The target is a gene transfer agent family protein from Hyphomicrobiales.

Target sequence: MSGSAKTPPLEWADGTYEFALRWGELSELQDACDAGPFVILARLASNQWRVEDIASTIRLGLIGGGTEPSKALKLVKTYVEGRPPAENVSLARGILETSIMGAPQDQPGEAPAPEAESD

Starting nanobody, numbered sequentially along the chain: QLQLVESGGGLVQAGGSMRLSCAASGSLSGYLVGWHRQAPGKQRELVAAILNDHIFYDDSVKGRFTISRDNTKNTVYLQMNSLKVEDTAVYYCARFGRKFRGGKDYWGQGTQVTVSS

The two are predicted to dock like this:
Amino acid sequence: MSGSAKTPPLEWADGTYEFALRWGELSELQDACDAGPFVILARLASNQWRVEDIASTIRLGLIGGGTEPSKALKLVKTYVEGRPPAENVSLARGILETSIMGAPQDQPGEAPAPEAESD
Amino acid sequence: QLQLVESGGGLVQAGGSMRLSCAASGSLSGYLVGWHRQAPGKQRELVAAILNDHIFYDDSVKGRFTISRDNTKNTVYLQMNSLKVEDTAVYYCARFGRKFRGGKDYWGQGTQVTVSS
């Protein structure tokens, strides 16, 4: 129940971080991206993202996950804005998936395994 | 390997209606599923998406198109009403995996929709 919107600790950038988008972070994300969280997720999944979809999701995710805001900004400037945008699309997408759908262990039934790519 | 097959496309006059189907060889429940379109000379764009109870429509189709899902048939539909010539495109469905689970994204082959004036 609680914590379903928070990622597990993930190795990223220069360390290990947790990410979460709670109501406050989601509200700010909507303003920054001029779109609701579901729309932002859909853009990320469809390769129709804007750079702000990536940068703001990661920055606010860091803040919601417990990283101090000035540190979150420095991390994003260095490891997101200072690098090709595509490198962080998967992280941004995963953070939003977790916020919208909950952590994978919260889903009814078994968590989806990676789709067995052979049928 | 998941297969997605779109059907229902064809030729229709402007103002008409058409329903597209996306039949999956596996479950769509719990996944983000989207309808996209690609007009000649343009990039593929998201038209509508569904995830559980959440639905998105692009502004260009809002009020005219309806996405729906039948989990018992593993099928997602796109009902298209009040069709316009600018809706002419190849329409694709896609199912998107969960990134922190190593899930893969799957795309259908597409179905042509042609709207004549």

All structures and effects described here come from computation, and none has been measured in an experiment.

Problem: What does tyrosine in place of the nanobody's Phe56, in CDR2, do?

Solution: Predicted binding is essentially unchanged, so the starting design remains the template on which edits are made. Either ring rests against the target's Phe38 and Val39, and the added hydroxyl brings no evident benefit.

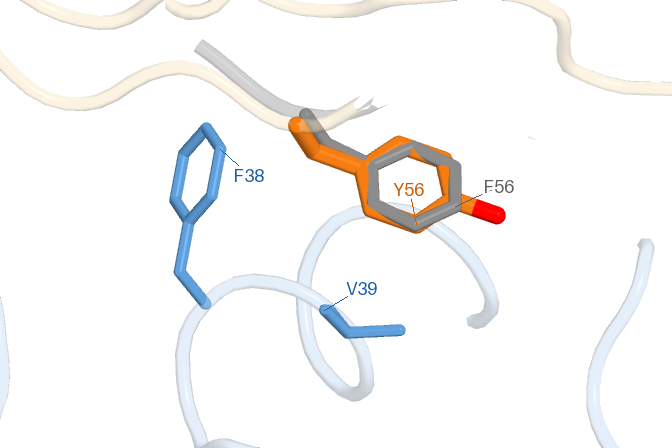
Tyrosine (orange) in place of Phe56 (gray), with target residues Phe38 and Val39 in blue. Only one of the repeated predictions is pictured each time, with dashes for its possible hydrogen bonds; some don't hold up in repeat predictions, and the text doesn't count them.

Problem: How about leucine in place of Ile50 in CDR2, with tyrosine in place of Lys104 in CDR3?

Solution: This candidate is predicted to weaken binding and is dropped. Position 50 only grazes target Phe38 either way, while position 104 trades target Glu117 for Pro114. The nanobody shifts, and its Arg95 gains a salt bridge to target Glu110, but that apparently does not compensate.

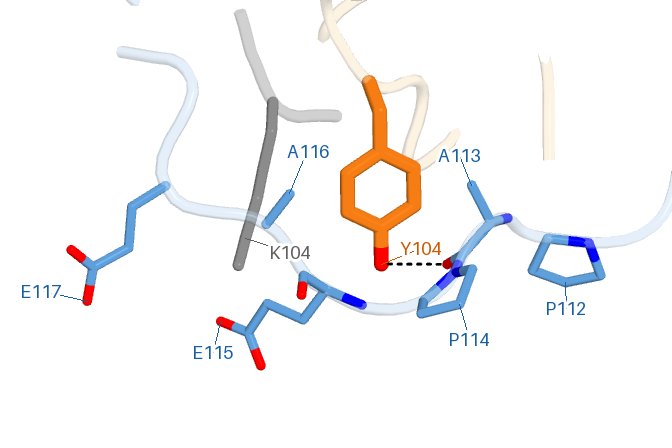
Tyrosine in place of Lys104, beside the target stretch from Pro112 to Glu117.

Problem: What happens with phenylalanine in place of Leu51 in CDR2 and serine in place of Phe100 in CDR3?

Solution: The pair is predicted to weaken binding greatly. In the template, Leu51 meets target Phe38 and Met101, and Phe100 lies against target Thr7, Leu10, Leu91 and Gly94. Serine is probably too small and polar for that largely nonpolar patch, and a ring at 51 may crowd its neighbours. The candidate cannot be placed reliably on the target, and either edit could be responsible.

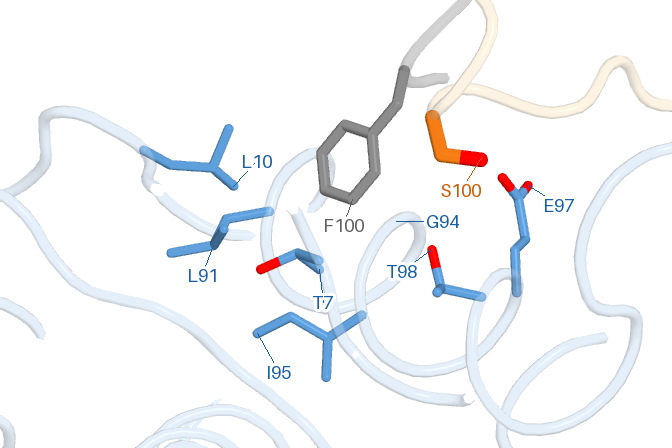
Serine in place of Phe100, with target residues including Thr7, Leu10, Leu91 and Gly94.

Problem: What is the effect of tyrosine in place of Phe96, in CDR3?

Solution: Predicted binding weakens sharply. Phe96 sits against Ala45 and Ser46 on a target helix, whereas the tyrosine version yields no dependable model of the complex. That a single hydroxyl matters so much suggests a closely fitted site.

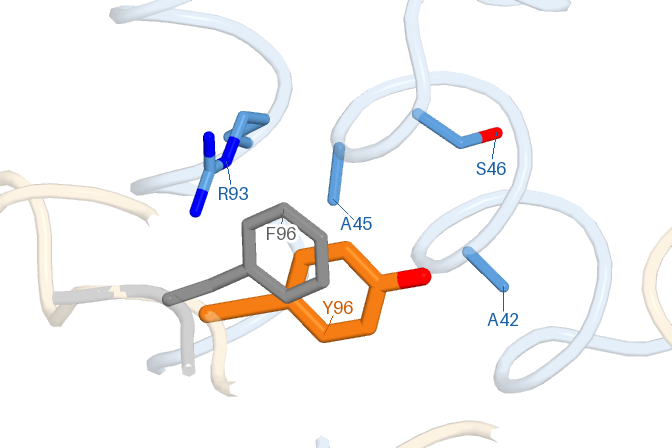
Tyrosine in place of Phe96, near target Ala42, Ala45, Ser46 and Arg93.

Problem: What about asparagine in place of Leu51, plus tryptophan in place of Asp105 in CDR3?

Solution: These edits are predicted to weaken binding severely. They remove a hydrophobic partner for target Phe38 and Met101, along with the charge that lets Asp105 form a salt bridge to target Arg93. Both losses could matter, though no trustworthy arrangement emerges to show what replaces them.

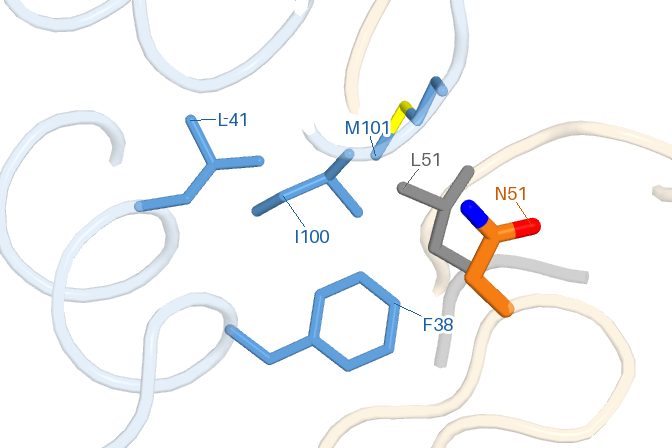
Asparagine in place of Leu51, with target Phe38, Leu41, Ile100 and Met101.

Problem: How does the nanobody fare with valine in place of Tyr31 in CDR1 and phenylalanine in place of His54 in CDR2?

Solution: The combination is predicted to strengthen binding, and it becomes the template. Tyr31 only brushes target Pro112, and valine has no lasting contact. Phe54 keeps histidine's contact with target Phe38 and also reaches Ile100. A more hydrophobic side chain plausibly suits those neighbours, but the edits are not tested separately.

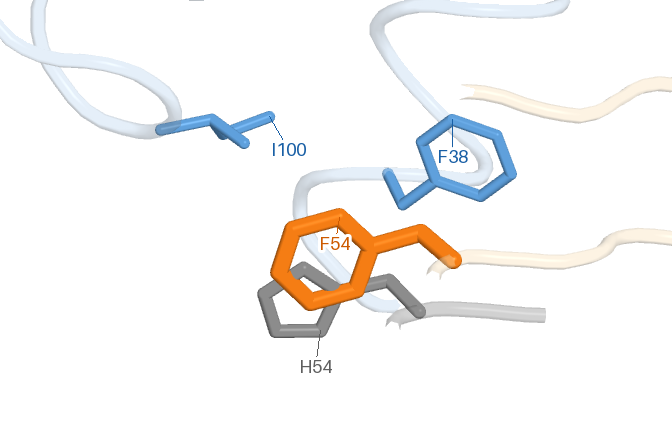
Phenylalanine in place of His54, beside target Phe38 and Ile100.

Problem: What does aspartate in place of Lys104 do?

Solution: It is predicted to weaken binding. Lysine makes only glancing contact with target Glu117 here, and aspartate finds no steady partner, so direct contacts explain little. A positive charge may simply suit the target's acidic tail better.

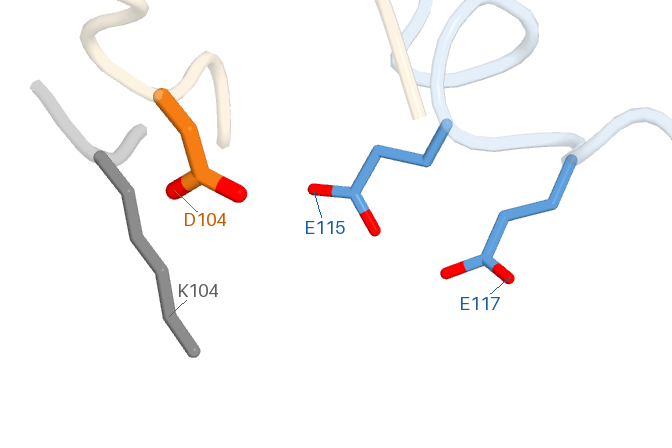
Aspartate in place of Lys104, with target Glu115 and Glu117.

Problem: And leucine in place of Phe96?

Solution: Binding is expected to be far weaker, and the model cannot settle on a position for the nanobody. Leucine is hydrophobic too, so the fit against target Ala45 and Ser46 probably depends on the size and flat shape of the ring.

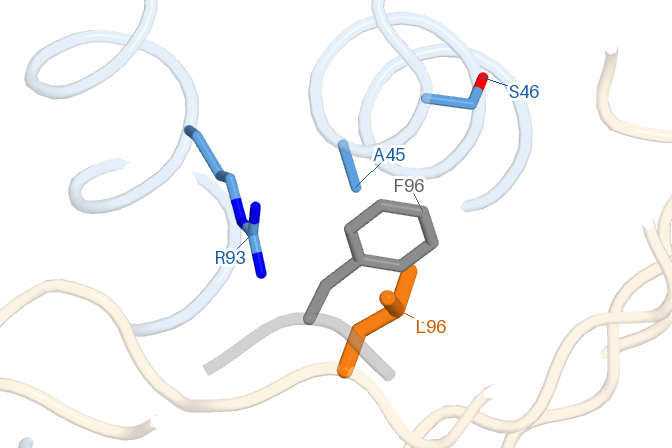
Leucine in place of Phe96, near target Ala45, Ser46 and Arg93.

Problem: What does tyrosine in place of Phe96 do now that the template carries Val31 and Phe54?

Solution: Again it is predicted to weaken binding greatly. This time the ring keeps target Ala45 and Ser46 and adds Arg93, while the nanobody's Arg101 gains a salt bridge to target Asp106. These contacts do not account for the loss, though burying a hydroxyl may carry a cost.

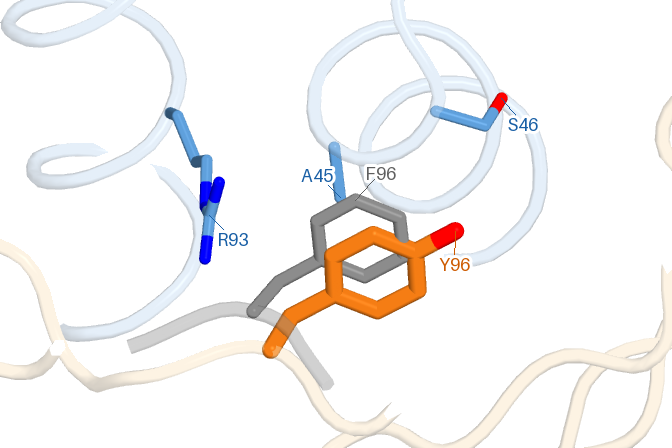
Tyrosine in place of Phe96, with target Ala45, Ser46 and Arg93.

Problem: What comes of isoleucine in place of Leu51, with threonine in place of Arg101 in CDR3?

Solution: Modelled binding weakens. Isoleucine still meets target Phe38 and Met101, and threonine, like arginine, meets target Pro104. Elsewhere, Phe54 loses target Ile100 and Phe100 loses target Thr7, while Lys99 settles against target Glu97. Both new side chains branch close to the backbone and may nudge their loops, but neither can be singled out.

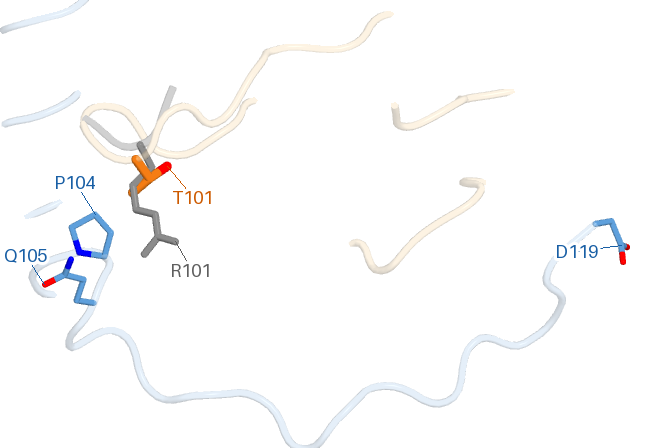
Threonine in place of Arg101, with target Pro104, Gln105 and Asp119.

Problem: How does tyrosine in place of Phe54 compare?

Solution: Predicted binding holds level, and the template keeps phenylalanine. Tyrosine stays on target Phe38 but gives up Ile100, which suggests that reaching Ile100 is of little importance.

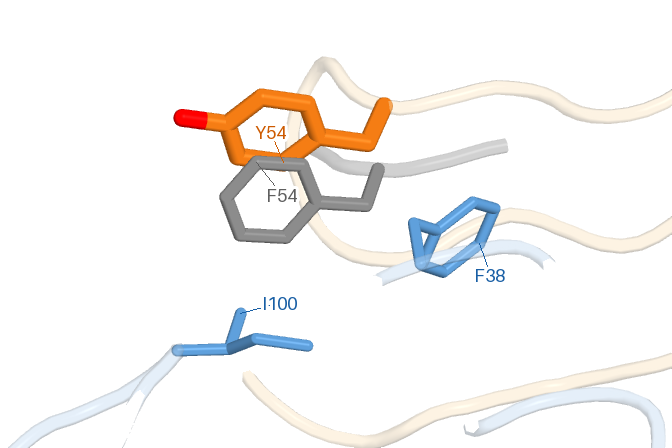
Tyrosine in place of Phe54, beside target Phe38 and Ile100.

Problem: What happens with methionine in place of Asp105?

Solution: This edit alone is predicted to weaken binding drastically, leaving no credible model of the complex. Neutral methionine cannot replace the salt bridge to target Arg93, so that charge pair looks like an anchor of the interface.

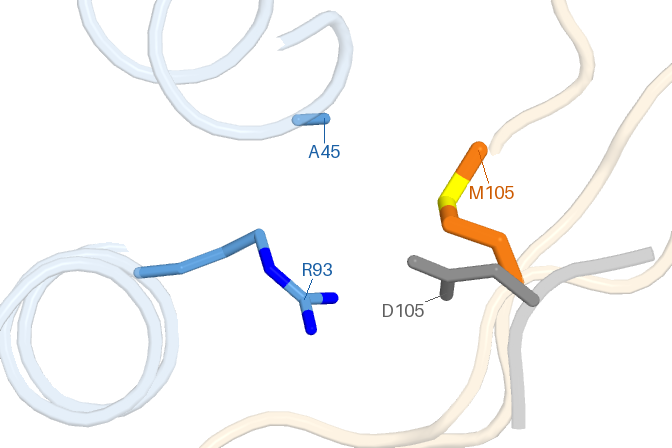
Methionine in place of Asp105, near target Ala45 and Arg93.

Problem: What about leucine in place of Arg98 and aspartate in place of Lys104, both in CDR3?

Solution: Much weaker binding is predicted. Arg98 forms a salt bridge with target Glu97, hydrogen bonds to the backbone of Gly102, and lies along Glu97, Met101 and Pro104. Leucine retains only the packing against Glu97, and Asp104 has no stable contact. Since Asp104 alone does less harm, losing the arginine probably adds to the damage.

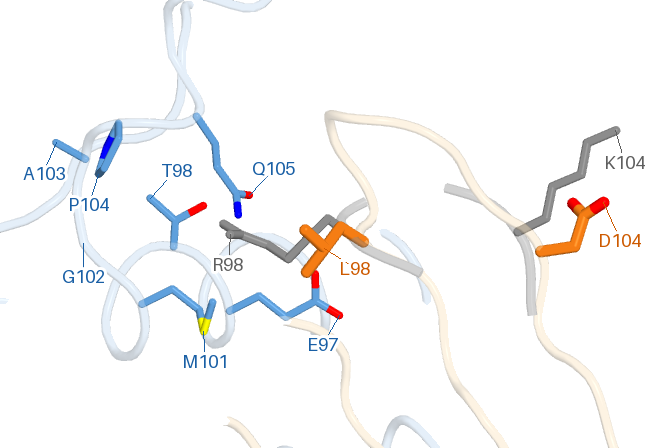
Leucine in place of Arg98 and aspartate in place of Lys104, with target residues including Glu97, Met101, Gly102 and Pro104.

Problem: What follows from leucine in place of Phe54 and threonine in place of Phe56?

Solution: Together they are predicted to strengthen binding, and both enter the template. Each smaller side chain still touches target Phe38, while position 54 lets go of target Ile100 and position 56 of target Val39. The contacts offer no clear reason for the gain, although CDR2 may fit around Phe38 more easily with less bulk.

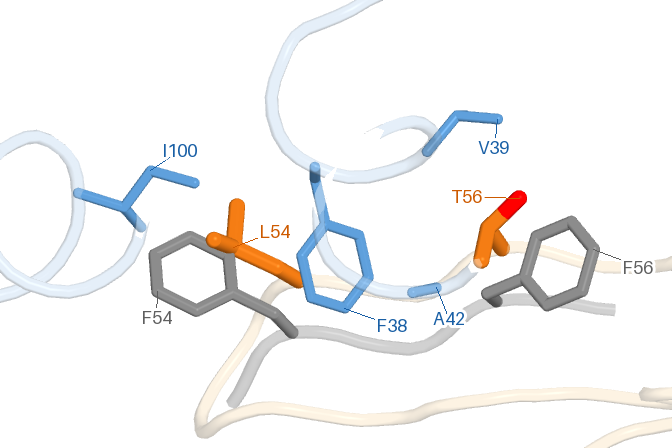
Leucine in place of Phe54 and threonine in place of Phe56, with target Phe38, Val39, Ala42 and Ile100.

Problem: What does glutamine in place of Phe96 do?

Solution: It is predicted to weaken binding by a wide margin. Glutamine keeps the contact with target Ala45, hydrogen bonds to its backbone and reaches Arg93, while the nanobody's Arg101 loses target Glu110. A new hydrogen bond seems a poor exchange for a well-fitted nonpolar ring.

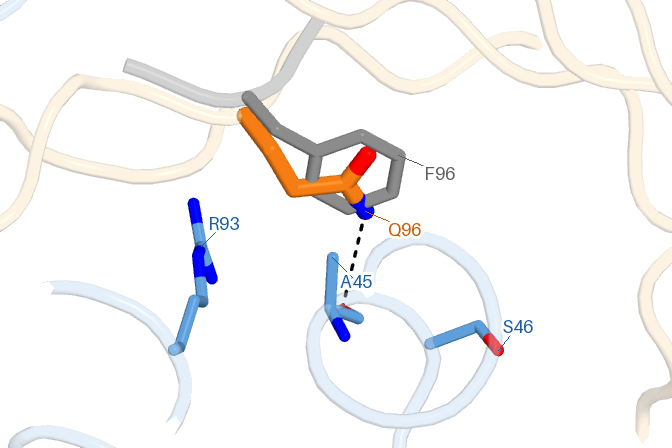
Glutamine in place of Phe96, near target Ala45, Ser46 and Arg93.

Problem: How about valine in place of Asp105 and glutamate in place of its CDR3 neighbour Tyr106?

Solution: Computed binding is weaker. The salt bridge to target Arg93 shrinks to a faint touch, and glutamate loses tyrosine's contact with target Pro114. The nanobody shifts, bringing Phe100 onto target Pro8, Thr98 and Ala103 but parting Leu46 from target Ala42 and Arg98 from target Met101. The missing salt bridge is a likely contributor, given the result with methionine.

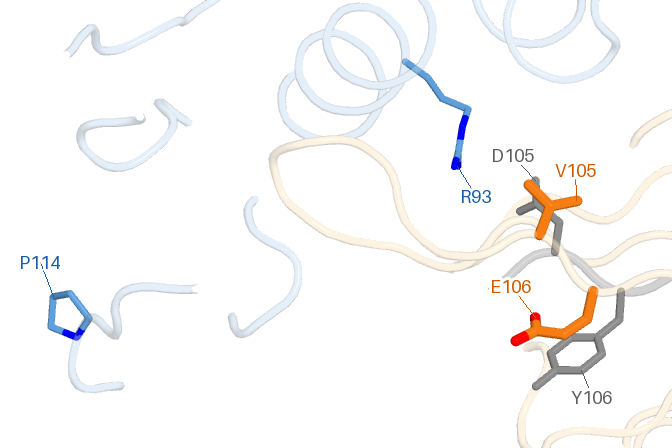
Valine in place of Asp105 and glutamate in place of Tyr106, with target Arg93 and Pro114.

Problem: What is the effect of valine in place of Ile55 in CDR2 and tyrosine in place of Gly103 in CDR3?

Solution: Predicted binding stays about the same, and neither edit is kept. Position 55 skims target Phe38 in both versions. Where glycine has no steady partner, tyrosine hydrogen bonds to target Asp106 and the Gln107 backbone and rests on Glu110 and Pro112, as the nanobody shifts. This target loop may be too mobile for extra contacts to pay off.

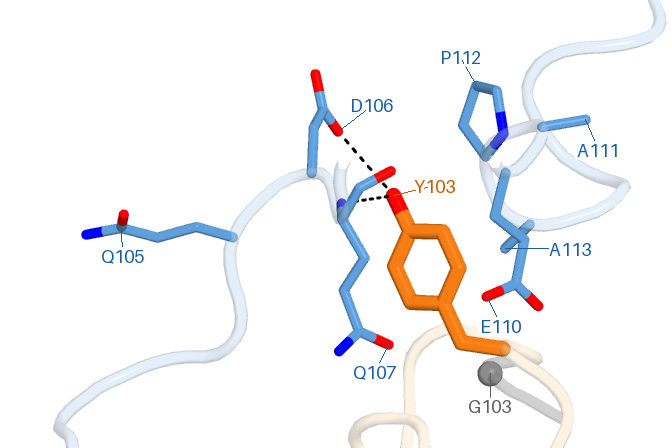
Tyrosine in place of Gly103, with target residues including Asp106, Gln107, Glu110 and Pro112.

Problem: What happens with valine in place of Lys99, in CDR3?

Solution: Valine is predicted to strengthen binding and joins the template. Lysine lies against target Arg93 and Gly94, putting like charges close together. Valine keeps those contacts and the backbone hydrogen bond to target Glu97, and also nestles against Ser90 and Glu97. The nanobody's Phe96 regains target Ser46 as well. Less repulsion and a closer fit on the helix probably both help.

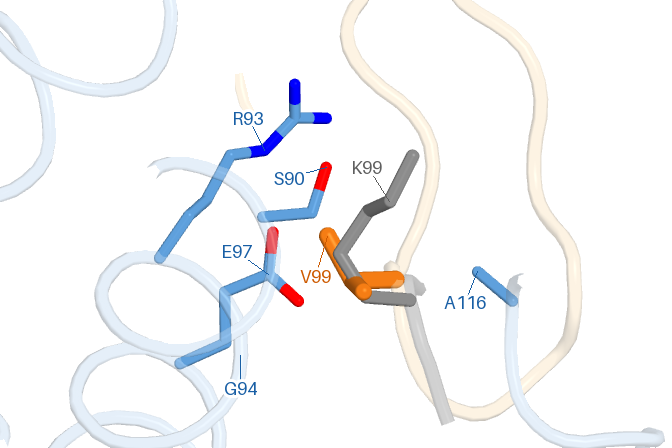
Valine in place of Lys99, with target residues including Ser90, Arg93, Gly94 and Glu97.

Problem: What does asparagine in place of Arg101 do?

Solution: No appreciable change in binding is predicted, so arginine stays. Asparagine keeps target Pro104 and loses Ala113, suggesting that neither the long reach nor the charge is essential here.

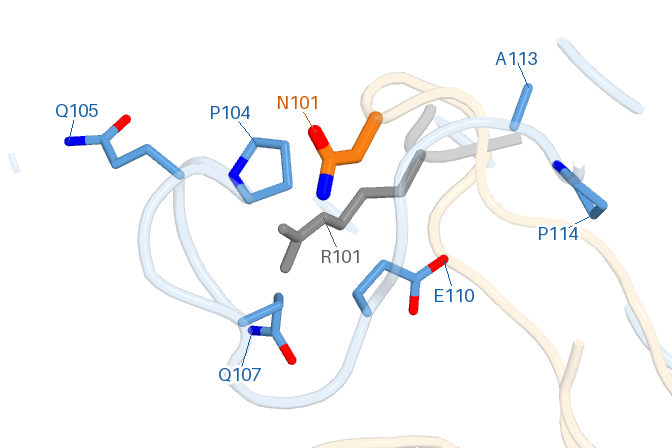
Asparagine in place of Arg101, with target residues including Pro104 and Ala113.

The best design carries valine in place of Tyr31, leucine in place of His54, threonine in place of Phe56 and valine in place of Lys99. Together these edits are predicted to strengthen binding greatly over the start, and the interface is modelled with confidence.

Its sequence: QLQLVESGGGLVQAGGSMRLSCAASGSLSGVLVGWHRQAPGKQRELVAAILNDLITYDDSVKGRFTISRDNTKNTVYLQMNSLKVEDTAVYYCARFGRVFRGGKDYWGQGTQVTVSS

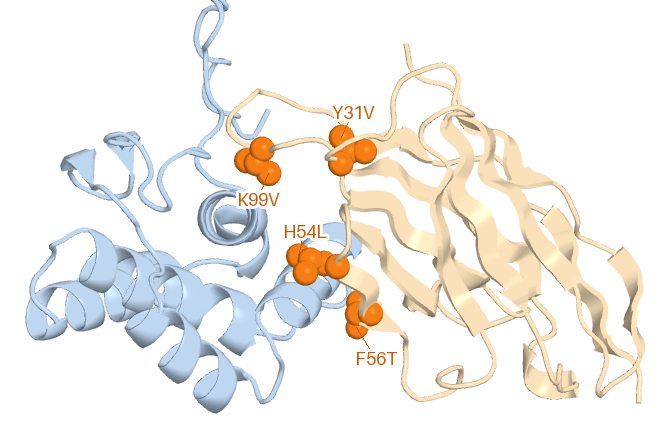
The whole final complex, with the target pale blue, the nanobody pale orange and the side chains that differ from the start as orange spheres.

The predictions favor a binder whose CDR3 complements the target's helices in both shape and charge. Binder position 96 calls for phenylalanine against target Ala45 and Ser46, with tyrosine, leucine and glutamine all faring far worse. Asp105 pairs with target Arg93, Arg98 pairs with target Glu97, and a compact, neutral valine at 99 fits the helix between those charges. Phe100 covers target Thr7, Leu10 and Gly94 and is best left in place, though it is only tested in a paired edit.

Around target Phe38, the models favor the binder's leucines at 32, 51 and 54 with a small threonine at 56, so aromatic rings are not required there. Framework residues His36 and Leu46 add support at target Ser46, Ala42 and Gln48. The predictions argue against breaking either salt bridge, placing a positive charge at binder position 99 or a negative one at 104, and counting on extra contacts with the target's tail to improve the design.